Side-chain edits to a minibinder against a rhodanese-like domain

The target was a rhodanese-like domain-containing protein from Clostridioides difficile. Its site combined exposed strand edges, a largely nonpolar helical surface and the loops around them.

Target sequence: MSVIKIEKALKLDKVIFVDVRTEGEYEEDHILNAINMPLFKNNEHNDVGTIYKMQGKHEAIQKGFDYVSYKLKDIYLQAAELALNYDNIVIYCARGGMRSGSIVNLLYH

Starting sequence of the 67-residue minibinder: QKLNPPPSNTSAFLVQNPKKGGKSSKEAAIINFLKAVILAIYAMILGFEGVDEEEEEEELEELEKIL

Folding the sequences together gives this model.
């Protein structure tokens, strides 16, 4: 398992992209043929963000893992299915500095 | 709908399925998938912090070394 730049990942053979962003983010746009395996529902993502602002990073991490813990069996089953069918699995999500950069990109597109 | 997200907007984690040498190769891929999920949780939560991309990349690389 390794961190990879997305432009390099797009050049891989026999690859599946797994978008772990919220369903709302996936519906707005996503990498072609990517499947959505959201780690947070829309409301859960909003809640974790609120906890981050009101209580801090540590509390947000704890809540984030709490939400994902309910999905662990489904995550395992997805991993097992993809491992049978693909040589390369790329999991992707929104990057941390995205808020300011994303606003600029949205204004020009 | 194929979109090429800007490189600065996306954190990506590669899970490679090892060439078959035995039954444990599938288990290794599943474990590595779960490690990538853990990194993705951190990446998404670090996004609320608003740090620059260089600082976030360093944090994710340090977590990758631990996992």
């Amino acid at each position: 398992m390794s961190v990879i730049k997305i432009e390099k990942a797009l050049k891989l053979d026999k690859v599946i992209f797994v978008d772990v962003r919220t369903e709302g983010e996936y519906e707005e746009d996503h990498i072609l043929n990517a499947i959505n395996m959201p780690l947070f529902k829309n409301n859960e993502h909003n809640d974790v963000g609120t906890i981050y602002k009101m209580q801090g990073k540590h509390e947000a991490i704890q809540k984030g893992f709490d939400y994902v813990s309910y999905k662990l069996k489904d995550i395992y089953l997805q991993a097992a299915e993809l491992a049978l069918n693909y040589d390369n699995i790329v999991i992707y999500c929104a990057r941390g500095g995205m808020r300011s950069g994303s606003i600029v990109n949205l204004l020009y597109h | 709908q194929k979109l090429n997200p800007p490189p600065s907007n996306t954190s990506a984690f590669l899970v490679q399925n090892p060439k078959k040498g035995g039954k444990s190769s599938k288990e290794a891929a599943i474990i590595n998938f779960l490690k990538a999920v853990i990194l993705a949780i951190y990446a998404m939560i670090l996004g609320f912090e608003g740090v620059d991309e260089e600082e976030e990349e360093e944090e994710l690389e340090e977590l990758e070394k631990i996992l």

Every structure and binding effect here was computed, not measured. Each mutant was built on the reference, the best design up to that point, and compared with it. Residues belong to the binder unless marked as the target's.

Initially, the binder's strand, residues 11 to 16, hydrogen-bonded to the target's strands. Its first helix lay along the nonpolar surface, and its second reached target R95.

The first mutant, A36D, M44F and I45M, was predicted to bind far worse. A36 had touched target M1, M44 target F40 and C93, and I45 a patch around target I61. Added charge and bulk may have been hard to accommodate there, but no reliable complex emerged to show it.

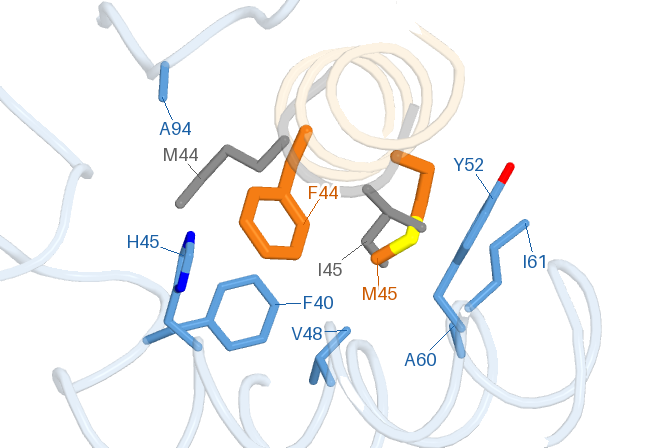
I45M and M44F near target F40, Y52 and I61, with old side chains gray, new ones orange and target residues blue. In every panel, a dashed line is a polar contact in that particular model; only those that persist from model to model count as bonds in the text.

For V15F, A29V and E56H, the prediction was unfavorable. F15 added contact with target M1 and I91, and V29 settled against target A83. H56 traded a salt bridge with target R95 for a hydrogen bond to target G96, while E64 lost its bond to target V3. Those polar losses may have outweighed the packing.

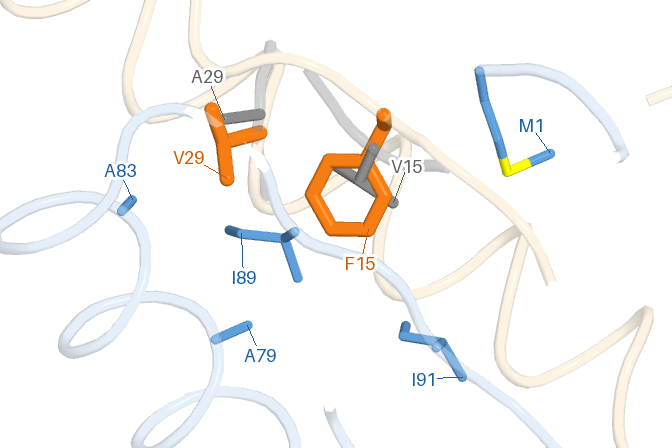
V15F and A29V with target M1, A83, I89 and I91.

When the binder took on I41F and E56F, predicted binding improved. I41 had touched target F65 and V68; the larger ring also reached target F40, I61 and G64, plausibly filling that nonpolar patch better. F56 lay against target R95 and G96, and E53 and E57 took over the salt bridging to that arginine. This became the reference.

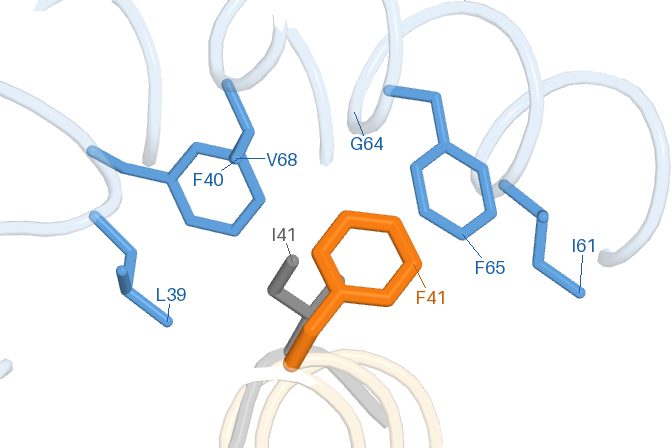
I41F among target F40, I61, G64, F65 and V68.

With P6V, F13M and L14H, the modelled grip was worse. V6 still touched target I6, and H14 added a hydrogen bond to target N88. But M13 touched target M1 instead of the ring's partners, target V3, I91 and C93, suggesting poorer packing between the strands.

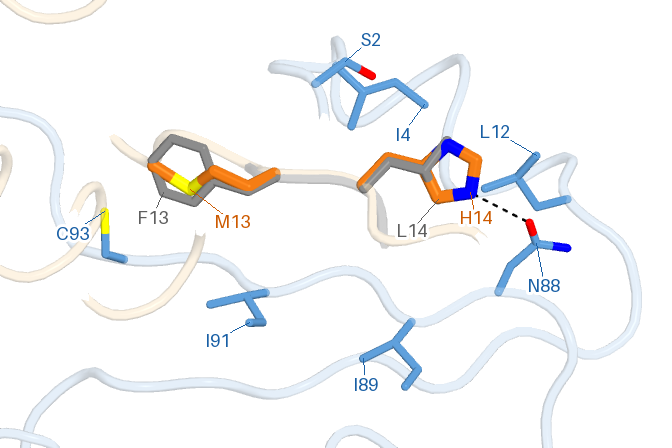
L14H and F13M with target I4, L12, N88, I91 and C93.

By the model's reckoning, F41M with E64I bound about as well as the reference, which stayed. M41 kept the ring's partners except target I61, so a flexible nonpolar chain seemed tolerable. I64 still touched target V3 but could not hydrogen-bond to it through its side chain.

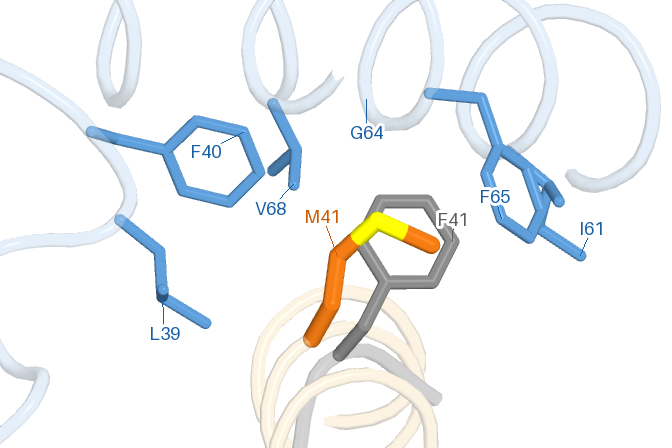
F41M among target F40, I61, G64, F65 and V68.

V15F, L39F and Y42S together disfavored predicted binding. F15 again reached target M1 and I91, and F39 touched target M1 as leucine had. Serine lost the tyrosine's contact with target F65. As F13 and I30 also shed contacts, crowding by the new rings may have contributed.

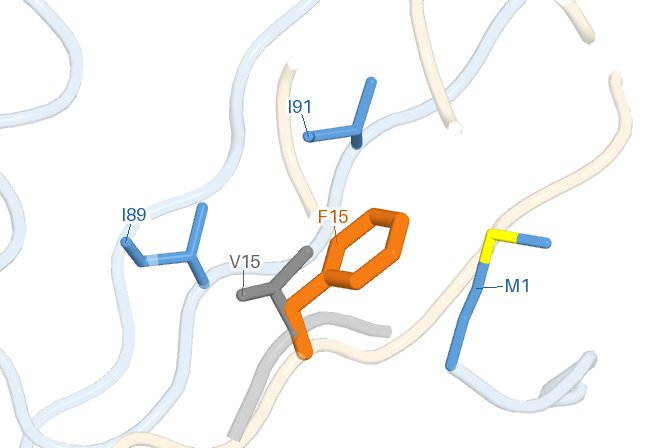
V15F beside target M1, I89 and I91.

N17M, F33D and I45M made the binder worse in the prediction. M17 gave up hydrogen bonds to the backbone of target A83 and Y86, and M45 exchanged target Y52 for target F40. F33 had nestled among target M37, I75, A79, I89 and I91, whereas aspartate only grazed target A79. A short, charged side chain probably suited that oily pocket poorly.

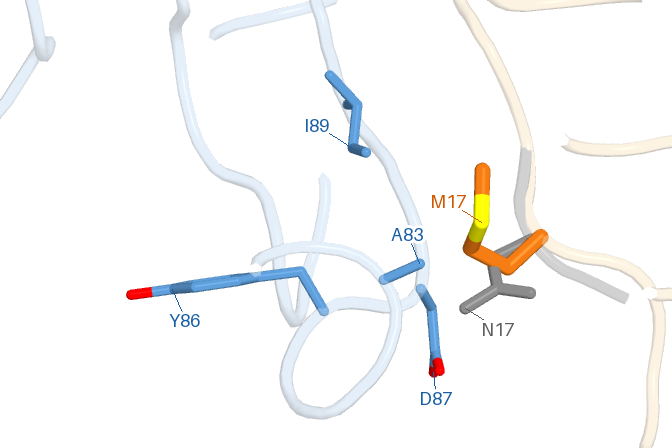
N17M beside target A83, Y86, D87 and I89.

For F33W, A36Q and Y42R, the computed effect was strongly unfavorable. Tryptophan may have overfilled the F33 pocket, glutamine needed more room than alanine near target M1 and I91, and arginine put charge where tyrosine had met target F65. Without a dependable model of the complex, these remained guesses.

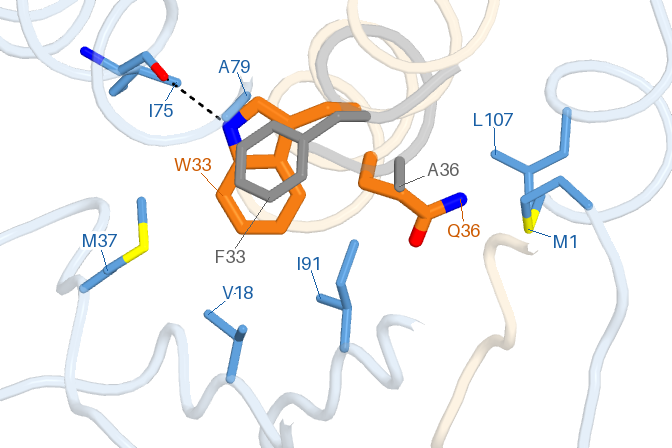
F33W and A36Q near target M1, M37, I75, A79 and I91.

Taking on T10E, S11M and A12I brought a predicted loss of binding. E10 lost the threonine's contact with target Y92. The backbone bond to target C93 passed from position 11 to 12, which let go of target I4, while M11 turned toward target R21 and Y92. The larger side chains apparently pushed the strand out of register.

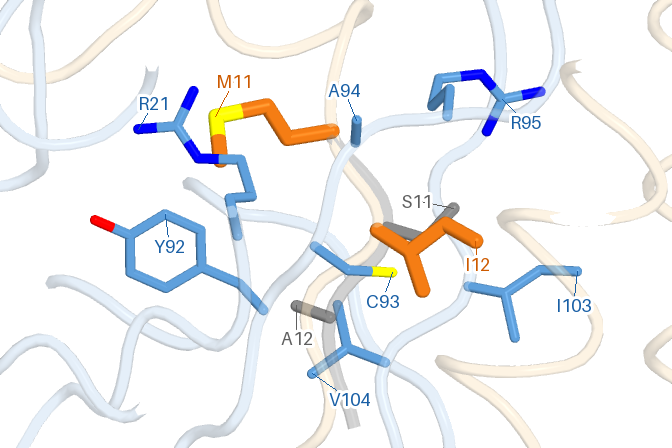
A12I and S11M near target R21, Y92, C93 and R95.

With P7L, S11A and G47A, the binder was predicted to grip better. Proline had touched target R21 and H30; leucine lay against target D29 and H30, and Q1 gained hydrogen bonds to the backbone of target H30 and L32. A11 kept its bond to target C93, and A47 made only glancing contact, though alanine generally steadies helices. Better anchoring of the N-terminus may explain the gain. All three edits entered the reference.

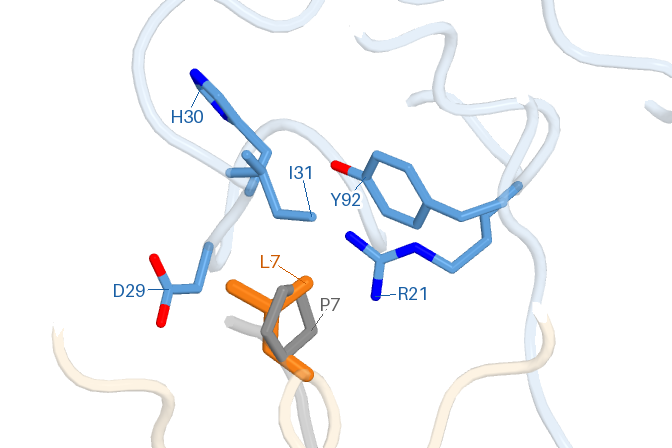
P7L near target R21, D29, H30 and I31.

The model judged the L7S, N17L mutant weaker than the reference. S7 made no lasting contact, and Q1 came loose. L17 added packing but, like methionine earlier, lacked the amide that had bonded to target A83 and Y86. Either loss could have mattered.

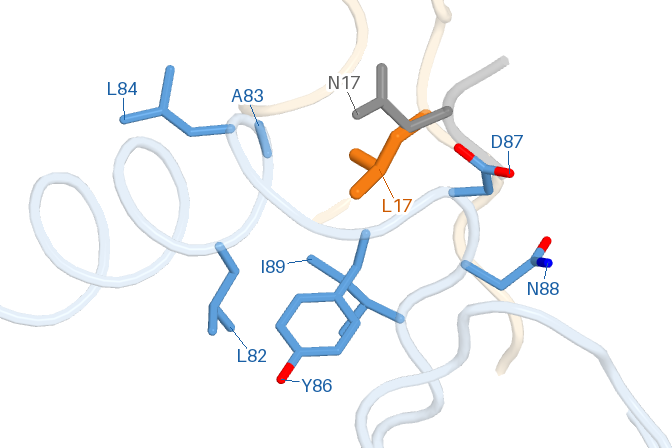
N17L beside target A83, Y86, D87 and I89.

A29F, V37I and E57F had a roughly neutral influence on predicted binding and were not kept. F29 spread over target A80, A83 and I89, while I37 still touched target L39. F57 exchanged salt bridges with target K5 and R95 for packing against target V3 and R95. Nearby K26 and I30 lost contacts, perhaps offsetting the gains.

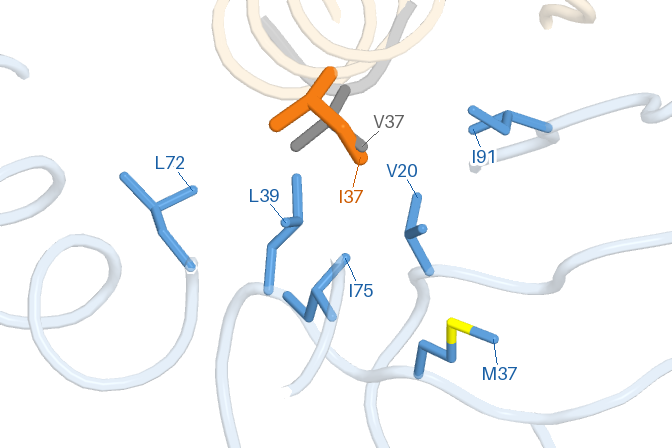
V37I near target M37, L39 and I75.

The reversions A11S, A47G and F56E made predicted binding worse. S11 kept the backbone bond to target C93, and G47 remained marginal. E56 recovered its salt bridge with target R95 but lost target G96, and distant Q1 detached. The result supported the earlier edits as a group without separating them.

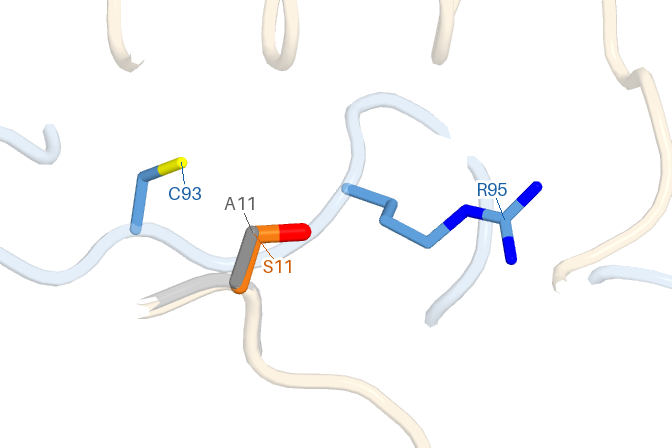
A11S beside target C93 and R95.

For L14V, V37I and E57F, the prediction was favorable, and this mutant became the reference. Valine, a good strand former, kept target I4 and L12 and touched nonpolar target V90 in place of target N88. I37 now reached target I75 as well as L39, and F57 rested against target V3 and K5. The latter two edits had been neutral alongside A29F, so either L14V helped or A29F had masked a benefit.

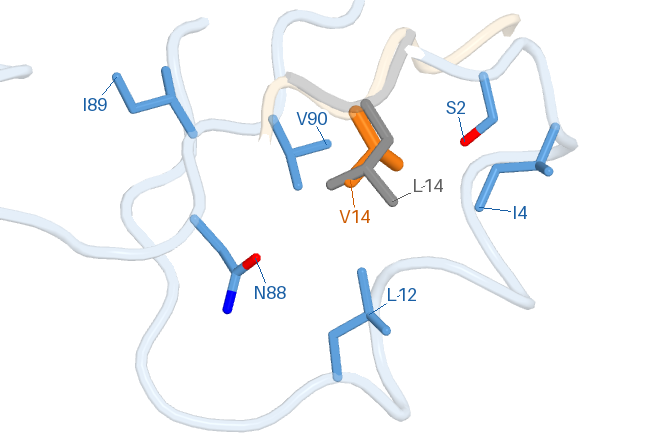
L14V among target I4, L12, N88 and V90.

When the binder took on V14L, E49R and D52N, modelled binding fell. L14 returned from target V90 to N88, and N52, like the aspartate, scarcely met the target. R49 replaced a salt bridge to target K57 with a like charge beside it, a likely source of repulsion. Q1 also lost its hold.

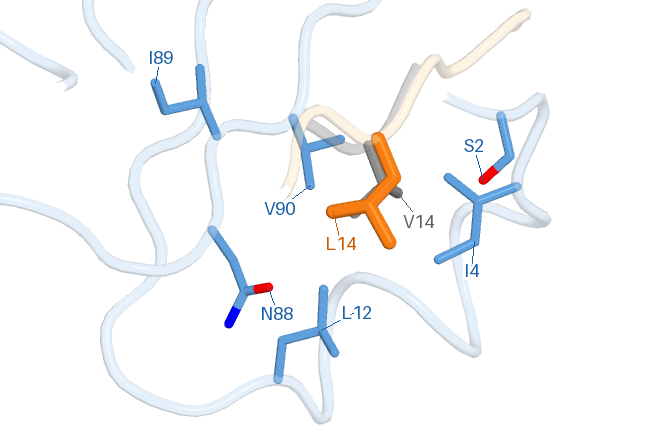
V14L among target I4, L12, N88 and V90.

With L7D, A12L and F48S, the predicted grip was worse. D7 left target D29, H30 and Y92, possibly repelled by that aspartate. L12 reached toward target F17, V90 and Y92, while S48 lost the ring's contact with target G49 and Y52. The binder shifted and Q1 detached, so bulk at position 12 again looked disruptive.

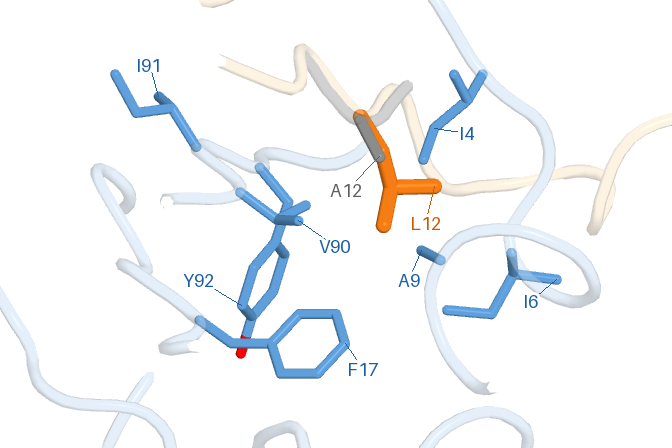
A12L near target I6, F17, V90 and Y92.

The best design overall carried P7L, S11A, L14V, V37I, I41F, G47A, E56F and E57F. It was predicted to bind far better than the start, with a confidently modelled interface.

Its sequence: QKLNPPLSNTAAFVVQNPKKGGKSSKEAAIINFLKAIILAFYAMILAFEGVDEEEFFEELEELEKIL

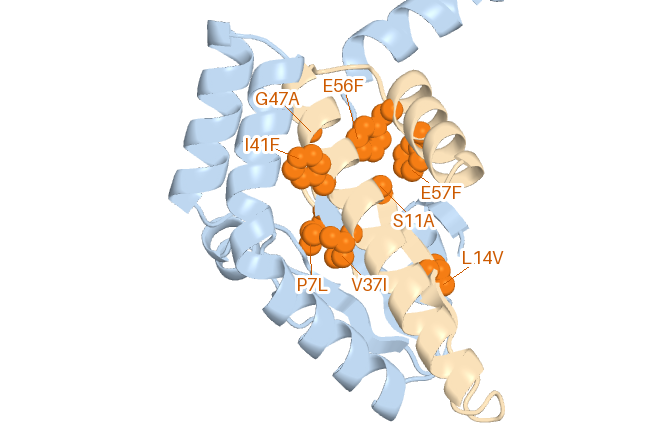
The final complex, target pale blue and binder pale orange, with side chains that differ from the start as orange spheres.

What did this target want? Since edits came in groups, preferences at single positions were inferences. The predictions favored a strand held in register, with small residues at 11 and 12, phenylalanine at 13 and valines at 14 and 15. On either side, they favored L7 against the loop around target H30, with Q1 anchored nearby, and the amide of N17 bonded to target backbone.

Along the first helix, they favored nonpolar side chains: F33 in its pocket, I37 against target L39 and I75, phenylalanine or perhaps methionine at 41, and M44, I45 and F48 beyond. Acidic E49 complemented target K57, while the second helix did well with F56 beside target R95 and F57 beside target V3 and K5.

The predictions argued against bulk at 11, 12 and 15, charge or extra size at 33 and 36, trimming L7, Y42 or F48 to serine, and placing a positive charge beside target K57.